# Antibody design against chemotaxis protein CheX

Target, CheX from Eubacteriales: MANALTEQEFLSISDQALRKITHHMGLVRLFSQQSESSEDMCTVYTTFEGDYQGSLILCMDTEFLLHLAQQVLDANDVTPQDMEDTAKEFFNVLCGNVSAGLHQSAGLSTRFRIPQFRCGPVAPVPEPGRVLFYTSCRQEGLQLIHYPLPLLKAL

Starting antibody Fv: VH: EVQLQQSGPGLVKPSQTLSLTCAISGDSVSNRYIHWNWIRQSPSRGLEWLGRTLYFSSWRNDYAVSVKSRITINPDTSKNQFSLQLNSVTPEDTAVYYCAREPGPSFDGGPESGIDVWGQGTMVTVSS VL: QAVVTQPASVSGSPGQSITISCTGTSSDVGRYLIISWYQQHPGKAPKLIIYEDSKRPSGISYRFSGSKSGNTASLTISGLQAEDEANYYCSSKKFGISFGGGTKVTVL

The predicted pose of the binder on its target:
Amino acid sequence: MANALTEQEFLSISDQALRKITHHMGLVRLFSQQSESSEDMCTVYTTFEGDYQGSLILCMDTEFLLHLAQQVLDANDVTPQDMEDTAKEFFNVLCGNVSAGLHQSAGLSTRFRIPQFRCGPVAPVPEPGRVLFYTSCRQEGLQLIHYPLPLLKAL
Amino acid sequence: EVQLQQSGPGLVKPSQTLSLTCAISGDSVSNRYIHWNWIRQSPSRGLEWLGRTLYFSSWRNDYAVSVKSRITINPDTSKNQFSLQLNSVTPEDTAVYYCAREPGPSFDGGPESGIDVWGQGTMVTVSS
Amino acid sequence: QAVVTQPASVSGSPGQSITISCTGTSSDVGRYLIISWYQQHPGKAPKLIIYEDSKRPSGISYRFSGSKSGNTASLTISGLQAEDEANYYCSSKKFGISFGGGTKVTVL
Repeated sequence: MANALTEQEFLSISDQALRKITHHMGLVRLFSQQSESSEDMCTVYTTFEGDYQGSLILCMDTEFLLHLAQQVLDANDVTPQDMEDTAKEFFNVLCGNVSAGLHQSAGLSTRFRIPQFRCGPVAPVPEPGRVLFYTSCRQEGLQLIHYPLPLLKAL
Repeated sequence: EVQLQQSGPGLVKPSQTLSLTCAISGDSVSNRYIHWNWIRQSPSRGLEWLGRTLYFSSWRNDYAVSVKSRITINPDTSKNQFSLQLNSVTPEDTAVYYCAREPGPSFDGGPESGIDVWGQGTMVTVSS
Repeated sequence: QAVVTQPASVSGSPGQSITISCTGTSSDVGRYLIISWYQQHPGKAPKLIIYEDSKRPSGISYRFSGSKSGNTASLTISGLQAEDEANYYCSSKKFGISFGGGTKVTVL
């Protein structure tokens, strides 16, 4: 059971989790497409521990995060702190679903560190990380990045 | 089972402050994704949303434009309550006041409900 | 100004079906708003009967159904009964809650 998990299986579980959450939210539905990165991005990330020790990184157009925050708070006037809180909670739920998926499909028991957040240009993704690209119905870009090792330093 | 119990005076003089409290049992005022509302009802304006408080990672309050300059809603986590203060009342503030629980949007797949629990209502008359 | 409007009254005979409309004053009702319906008997707090446009809370009769198309949401009460005589309010949720003016249902 351990070491049976491939990077492709991890990414599939993560992709399904992300699509499930965004589909539930409706107005932020995602499509598999490459969009161009911008300097106007926000990143939330964590490292899984236990039977699997990899890292998951989500990069979002700031405008996507703005709309997500407006929807979940039912508010037009969200602050930078509201956006950070939204990103962390969204990612916490995503990682919870990834952890559940790892258990259900591979029998792995995992947990994850408290999500970390930053805004600014996307830092270069280290090789050999795998990246999935998405665009929203409003043409906002997202990247879901799998890094097969623990993150030892803040991004 | 969630229940909301209101308390506060039913008679308030013009220009004074209306104060009401809503005690929560079966849930927490800091429950993430739950919006804790105050709503009033009068023959002239029907049902009118006044505002809400919610805890998402910090406390956030939102108020109706019509009362925004006079209203304060305060959560009290130690008593598991939330309160309404409405300053400078006039006879037009005479209404039945309700506190109300409203599950909001959530990332974990819970339904975004309307108001699923109402307090019993408090008739507040503004008169000398 | 109300975001949604309702007829002031609707009547029907026992066993019939009636429909109450809730129409947006702009295109917002059909696209971005979550519609709920409440029943209120005299002297009582309102009770949620429909949420997320068409879903019923536990304990609400299947005789109550909700739908939304374009700018109009509808509450249908089938098999009308005497206890359905009450006021019915729709609400929309966008940056707070807006209530319709209410519809009095009379059972003839």

All structures and effects described here were computed by structure prediction, and binding was never measured.

## The hydrophobic pocket and its surroundings

Round 1 applied H:R32Y + H:P105D + H:F107L to the starting design and was predicted to be strongly deleterious. (H: and L: mark the heavy and light chains, each numbered sequentially; target residues have no prefix.)

Originally, H:F107 in CDR-H3 filled a largely hydrophobic pocket formed by helical residues I21, M25, L68, V72, T86, E89, F90 and V93. H:P105 rested against Q71 and V72, and H:R32 in CDR-H1 formed a salt bridge with E89. The variant could not be placed reliably. A smaller pocket residue, a charge beside V72 and a missing salt bridge were all plausible causes.

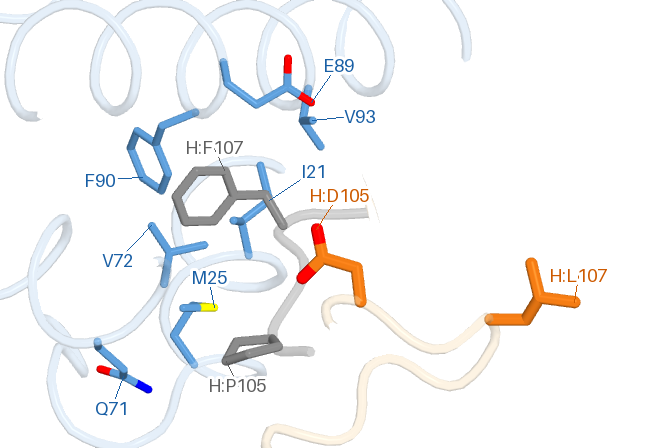
H:F107L and H:P105D laid onto the earlier pose near M25, V72 and F90, with old side chains gray, new ones orange and target residues blue. Throughout, dashed lines are the polar contacts of just the one model drawn; the discussion ignores those that don't recur across predictions.

In round 2, L:Y32S + L:K93Q + L:F95N was predicted to be deleterious. In CDR-L3, L:K93 had leaned on D74, and glutamine kept that contact while adding a hydrogen bond. L:N95 retained the backbone hydrogen bond to D74 and traded phenylalanine's packing along the D74–N76 loop for a bond to the N76 backbone. Position L:32 in CDR-L1 made no lasting contact either way. Elsewhere, L:R31 gained a salt bridge to D74 and H:R32 lost its packing against E89. These mixed changes did not clearly explain the decline.

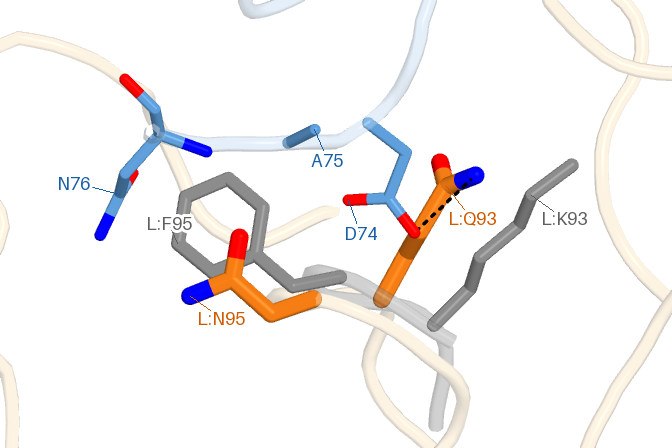
L:F95N and L:K93Q beside D74, A75 and N76.

Round 3 tried H:S106W + H:F107S + L:G96T, with a strongly deleterious predicted effect. The pose became uncertain. Serine probably left the H:F107 pocket mostly empty, while tryptophan added bulk where H:S106 had only grazed H24 and M25. Threonine may also have strained the backbone at L:G96, which had hydrogen-bonded to D74.

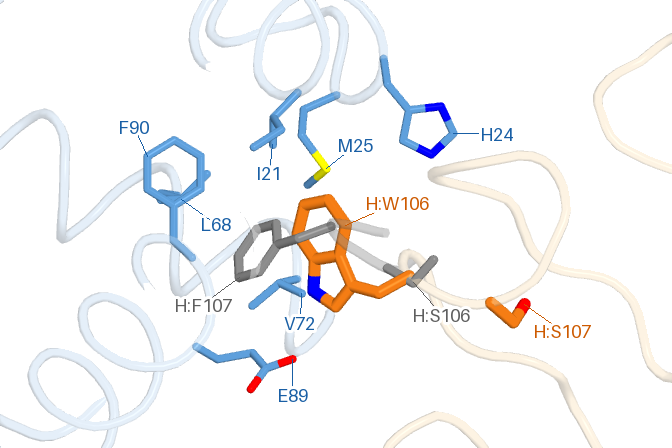
H:F107S and H:S106W laid onto the earlier pose near I21, H24, M25 and F90.

H:F56H + H:D108I, in round 4, was predicted to be highly deleterious. H:F56 in CDR-H2 had covered V72, L73, T86 and E89, whereas H:D108 had only skimmed V93. No dependable pose emerged. A smaller, more polar ring may have suited the valine and leucine poorly, though the isoleucine could have contributed. The starting design remained the current lead.

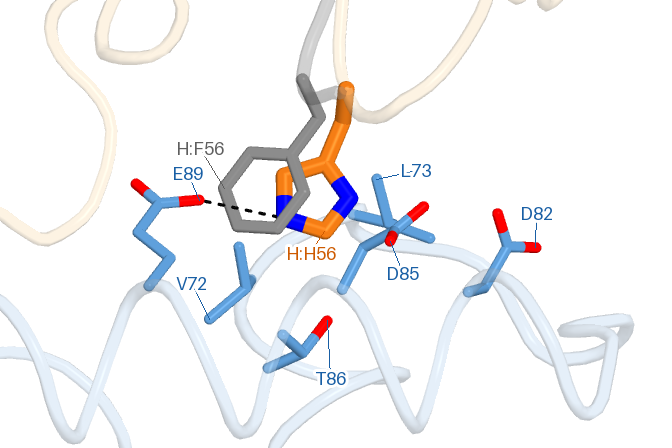
H:F56H near V72, L73, T86 and E89.

## The pocket rim and the D74 loop

Round 5 combined H:P105A + H:D108E + L:F95N and was predicted to be beneficial. Glutamate, one carbon longer than aspartate, turned a marginal contact with V93 into real packing. Alanine sat more loosely against Q71 and V72 than proline had. L:N95 gave up the packing along the D74 loop but kept its backbone bond to D74.

Contacts also shifted elsewhere: H:F56 and H:S57 gained contacts with D82, and H:S57 with Q81, while H:R32 and H:F56 left E89. Better reach to V93 may have helped, but no mutation was isolated, and L:F95N had also been part of round 2. All three were carried into the current lead.

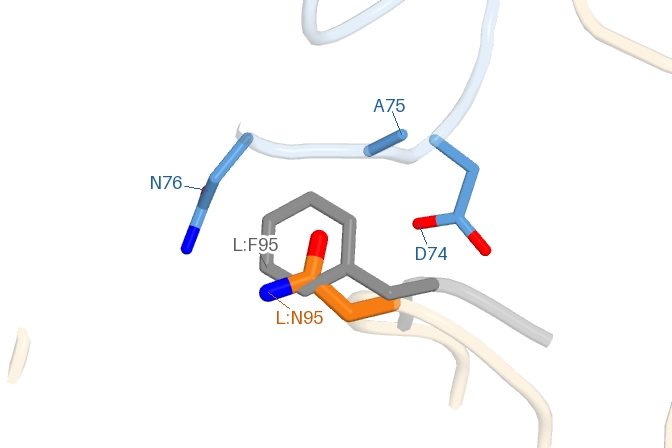
L:F95N beside D74, A75 and N76.

For round 6, H:E108Q + L:K93Y was predicted to be strongly deleterious. Glutamine still lay against V93, but tyrosine made only faint contact with D74, and H:R52 in CDR-H2 lost its packing there too. The looser fit around D74 was a likely cause, although removing the charge at H:108 may have mattered.

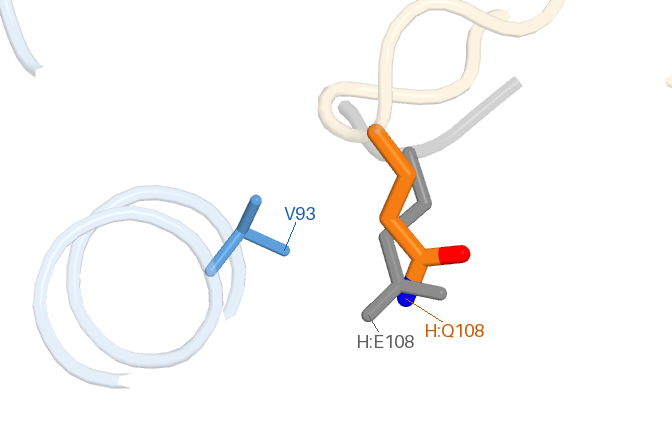
H:E108Q next to V93.

A strongly deleterious effect was predicted for H:R52N + L:K94N in round 7. H:R52 had lain against D74, formed a salt bridge with it and hydrogen-bonded to the L73 and D74 backbone. L:K94 in CDR-L3 had merely brushed D74. The variant found no reliable position, plausibly because two short, neutral side chains had replaced positive charges facing an aspartate.

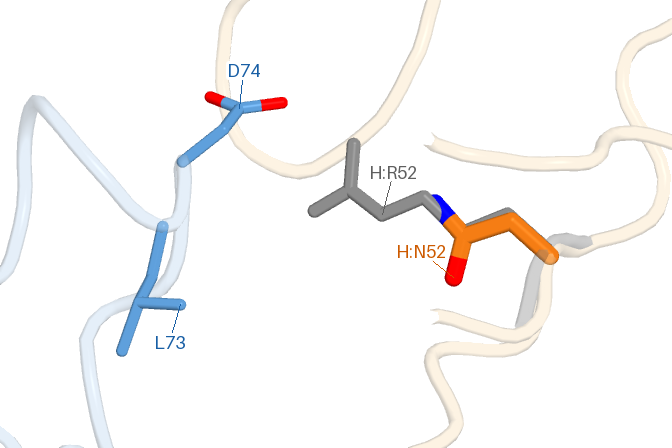
H:R52N laid onto the earlier pose beside L73 and D74.

## CDR-H2 and the neighboring loops

Round 8 introduced H:F56L + H:S106W + L:R31E, predicted to be severely deleterious. In the current lead, H:F56 spanned V72, L73, D82, D85 and T86, H:S106 grazed M25, and L:R31 hovered near Q70, Q71, D74 and N76. The binding mode became unclear. Leucine offered less surface, tryptophan may have crowded M25, and glutamate could have repelled D74.

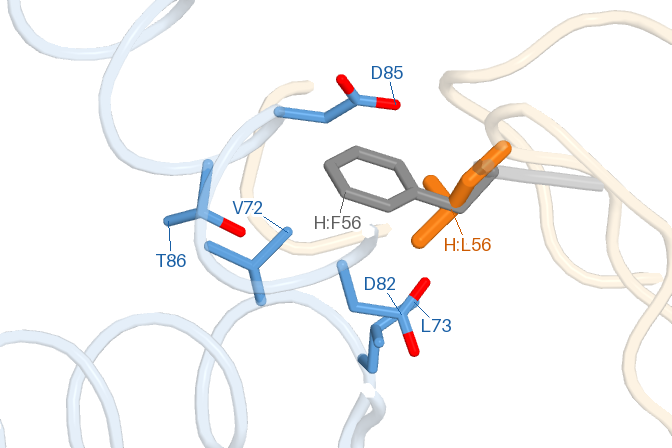
H:F56L laid onto the earlier pose near V72, L73, D82, D85 and T86.

In round 9, the prediction for H:R52Y + H:S106V was strongly deleterious. Tyrosine could not supply the H:R52 salt bridge to D74, and valine put a branched side chain at the slight contact with M25. With the pose again unresolved, rounds 7 and 9 together suggested that H:52 needed arginine's charge and hydrogen bonding, though neither changed it alone.

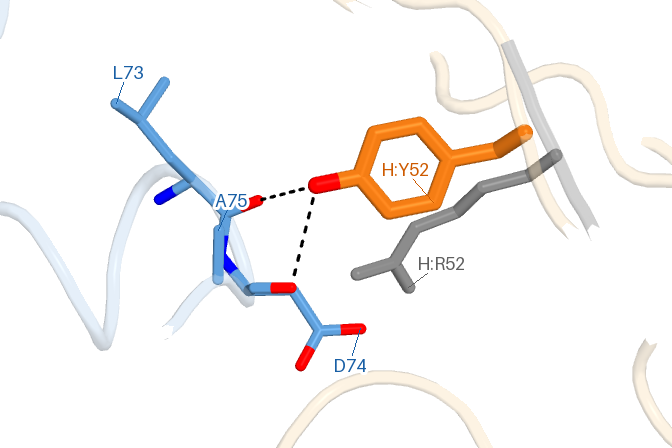
H:R52Y near L73, D74 and A75.

Round 10, H:F56V + L:K93E, was predicted to be highly deleterious. Valine was probably too short to cover the H:F56 patch from V72 and L73 across to T86. Glutamate placed a negative charge where lysine had rested on D74. Either could explain why no trustworthy complex formed.

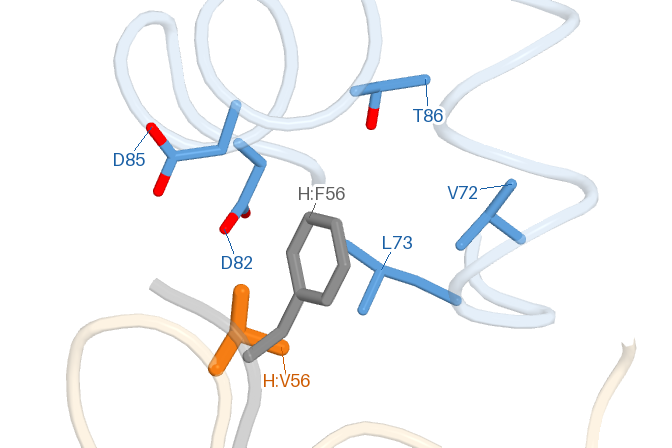
H:F56V laid onto the earlier pose near V72, L73, D82, D85 and T86.

H:F107I + H:G110Y + L:K94G followed in round 11 and was predicted to be strongly deleterious. The variant's placement was uncertain. Isoleucine preserved hydrophobicity in the pocket but lacked the ring's reach and flat shape. Tyrosine added bulk where H:G110 had just met H24 and M25, and glycine removed a positive charge near D74.

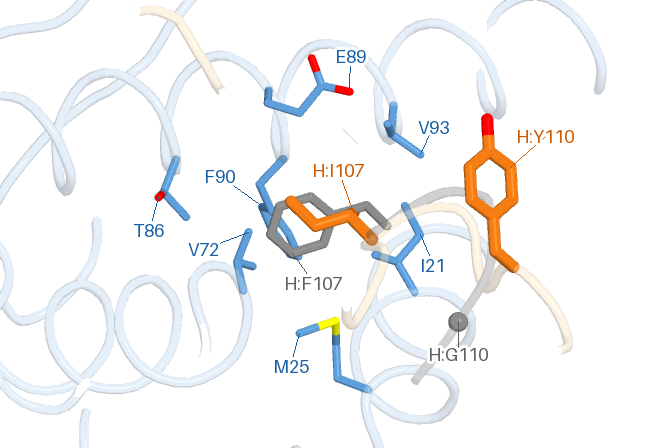
H:F107I and H:G110Y near I21, M25, V72, F90 and V93.

## Contacts around E89, L73 and M25

Round 12 brought H:R32K + H:L54F + L:Y32H, a combination predicted to be beneficial. H:R32 had been paired with D85 in the current lead; lysine instead lay against E89 and formed a salt bridge there. In CDR-H2, phenylalanine made firm contact with L73, which H:L54 had scarcely reached. L:H32, like the tyrosine, had no persistent target contact.

H:F56 regained E89 and H:A105 settled against V72. In exchange, H:R52 lost its bond to the L73 backbone, H:F56 left D82 and H:S57 left Q81. Fuller coverage of L73 and the restored E89 pairing were plausible sources of the gain. All three mutations joined the current lead.

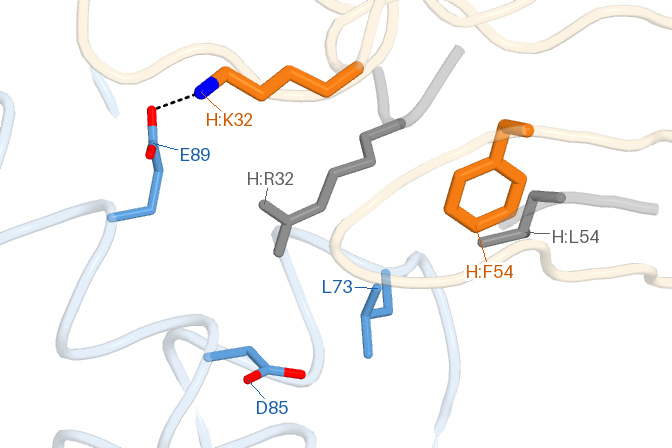
H:R32K and H:L54F with L73, D85 and E89.

In round 13, H:S106K + H:E108K + L:N95G was predicted to be strongly deleterious. Lysines replaced the small serine near H24 and M25 and the glutamate against V93. Glycine removed the L:N95 side chain, which was now hydrogen-bonding to N76, and may have loosened the backbone that bound D74. The pose was too uncertain to separate these effects.

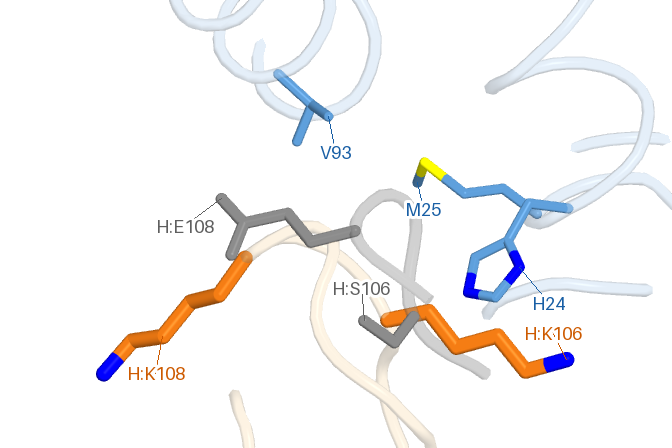
H:S106K and H:E108K near H24, M25 and V93.

Round 14 tested L:R31G + L:K93R + L:N95F, and its predicted effect was severely deleterious. L:R31 had by now settled against Q70, D74 and A75, with a salt bridge to D74 that glycine could not make. Arginine kept the charge of L:K93 beside D74 but was bulkier, and phenylalanine gave up the side-chain bond to N76. No reliable pose remained. Since the starting design had accommodated L:F95, the other two mutations were likelier causes.

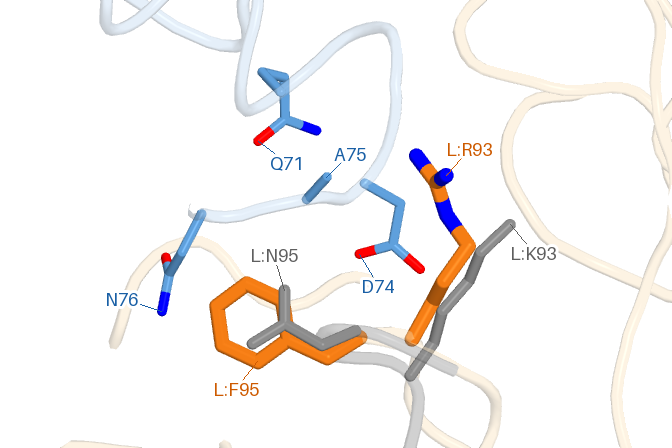
L:N95F and L:K93R near Q71, D74, A75 and N76.

H:E112R + L:K94R, in round 15, was predicted to be beneficial. H:E112 in CDR-H3 had only skimmed H24, M25 and Q71, whereas arginine hydrogen-bonded to the M25 backbone, a good partner for its long, hydrogen-donating side chain. L:R94 remained as marginal to D74 as lysine had been. The new bond was the most visible explanation, though the mutations were not tested apart. Both entered the current lead, despite H:E108 moving close to the like-charged E89.

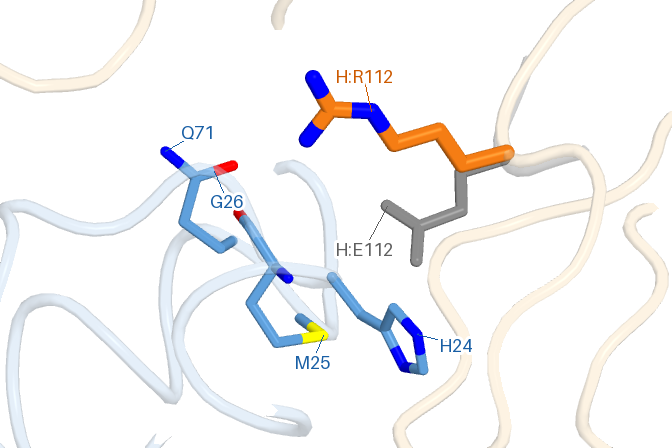
H:E112R near H24, M25, G26 and Q71.

## The helical face around V72

Round 16 made H:F56Y + H:S57G + L:G30S and was predicted to be strongly deleterious. Tyrosine kept V72 and L73 but lost D85, T86 and E89, perhaps because its hydroxyl fitted poorly against that acidic surface. Glycine retained little of the H:S57 contact with D85. In CDR-L1, serine lost the backbone hydrogen bond from L:G30 to Q71, and elsewhere H:A105 came away from M25.

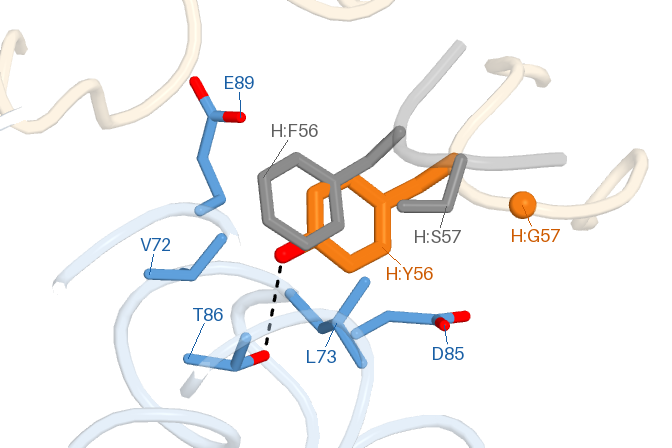
H:F56Y and H:S57G near V72, L73, D85, T86 and E89.

For round 17, H:F107L + L:D28G was predicted to be highly deleterious. Leucine still met V72, E89 and F90 but no longer reached I21, M25, L68 or V93. L:D28 in CDR-L1 had only brushed N76, and glycine made no lasting contact. The underfilled pocket was the likelier cause, in keeping with the other H:F107 replacements.

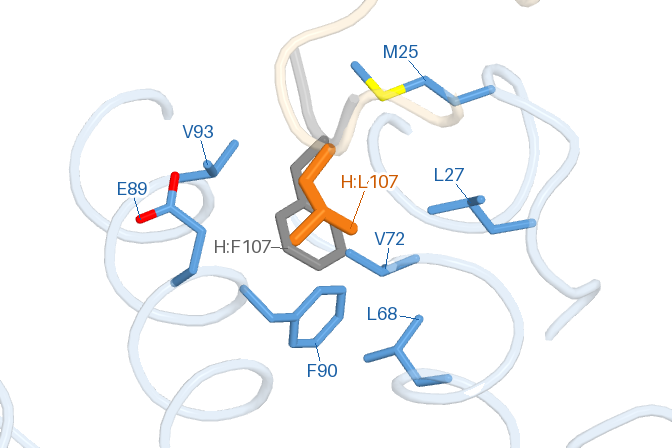
H:F107L among M25, L68, V72, E89, F90 and V93.

## What CheX wants from a binder

The best design came from round 15 and carried H:R32K + H:L54F + H:P105A + H:D108E + H:E112R + L:Y32H + L:K94R + L:F95N. It was predicted to be a large improvement on the start, with a confidently modelled interface.

Final sequence: VH: EVQLQQSGPGLVKPSQTLSLTCAISGDSVSNKYIHWNWIRQSPSRGLEWLGRTFYFSSWRNDYAVSVKSRITINPDTSKNQFSLQLNSVTPEDTAVYYCAREPGASFEGGPRSGIDVWGQGTMVTVSS VL: QAVVTQPASVSGSPGQSITISCTGTSSDVGRHLIISWYQQHPGKAPKLIIYEDSKRPSGISYRFSGSKSGNTASLTISGLQAEDEANYYCSSKRNGISFGGGTKVTVL

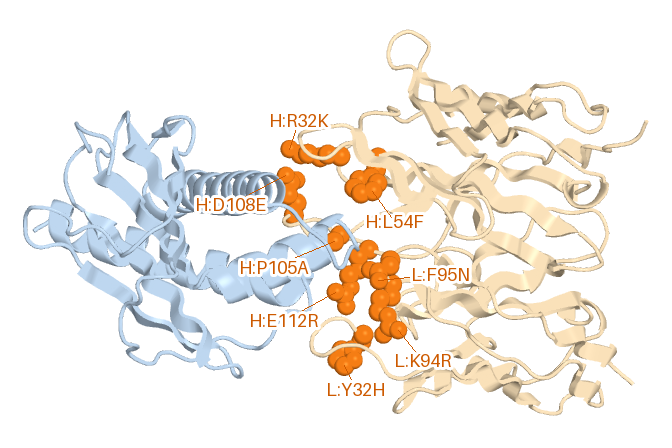
The final complex, with CheX pale blue, the binder pale orange and side chains that differ from the start as orange spheres.

Because every round changed several residues, these preferences are inferences. The predictions favored phenylalanine at H:107, filling the pocket of I21, M25, L68, V72, F90 and V93, and at H:56, spanning V72, L73, D85, T86 and E89. Phenylalanine at H:54 extended the coverage of L73.

Around this core, they favored positive charges facing the target's acids: H:R52 and L:R31 at D74, with L:K93 alongside, H:K32 at E89, and H:R60 at D82 and D85. Hydrogen bonds completed the interface, from H:Y33 to E89, from H:R112 to the M25 backbone, from the L:G30 backbone to Q71, and from the L:N95 and L:G96 backbone to D74. The rim accommodated a small H:A105 against M25 and the longer H:E108 against V93.

The predictions disfavored designs that replaced H:F107 or H:F56, even with similar residues, as well as those that removed positive charge or added acids near D74, or enlarged H:S106 or H:G110 beside H24 and M25.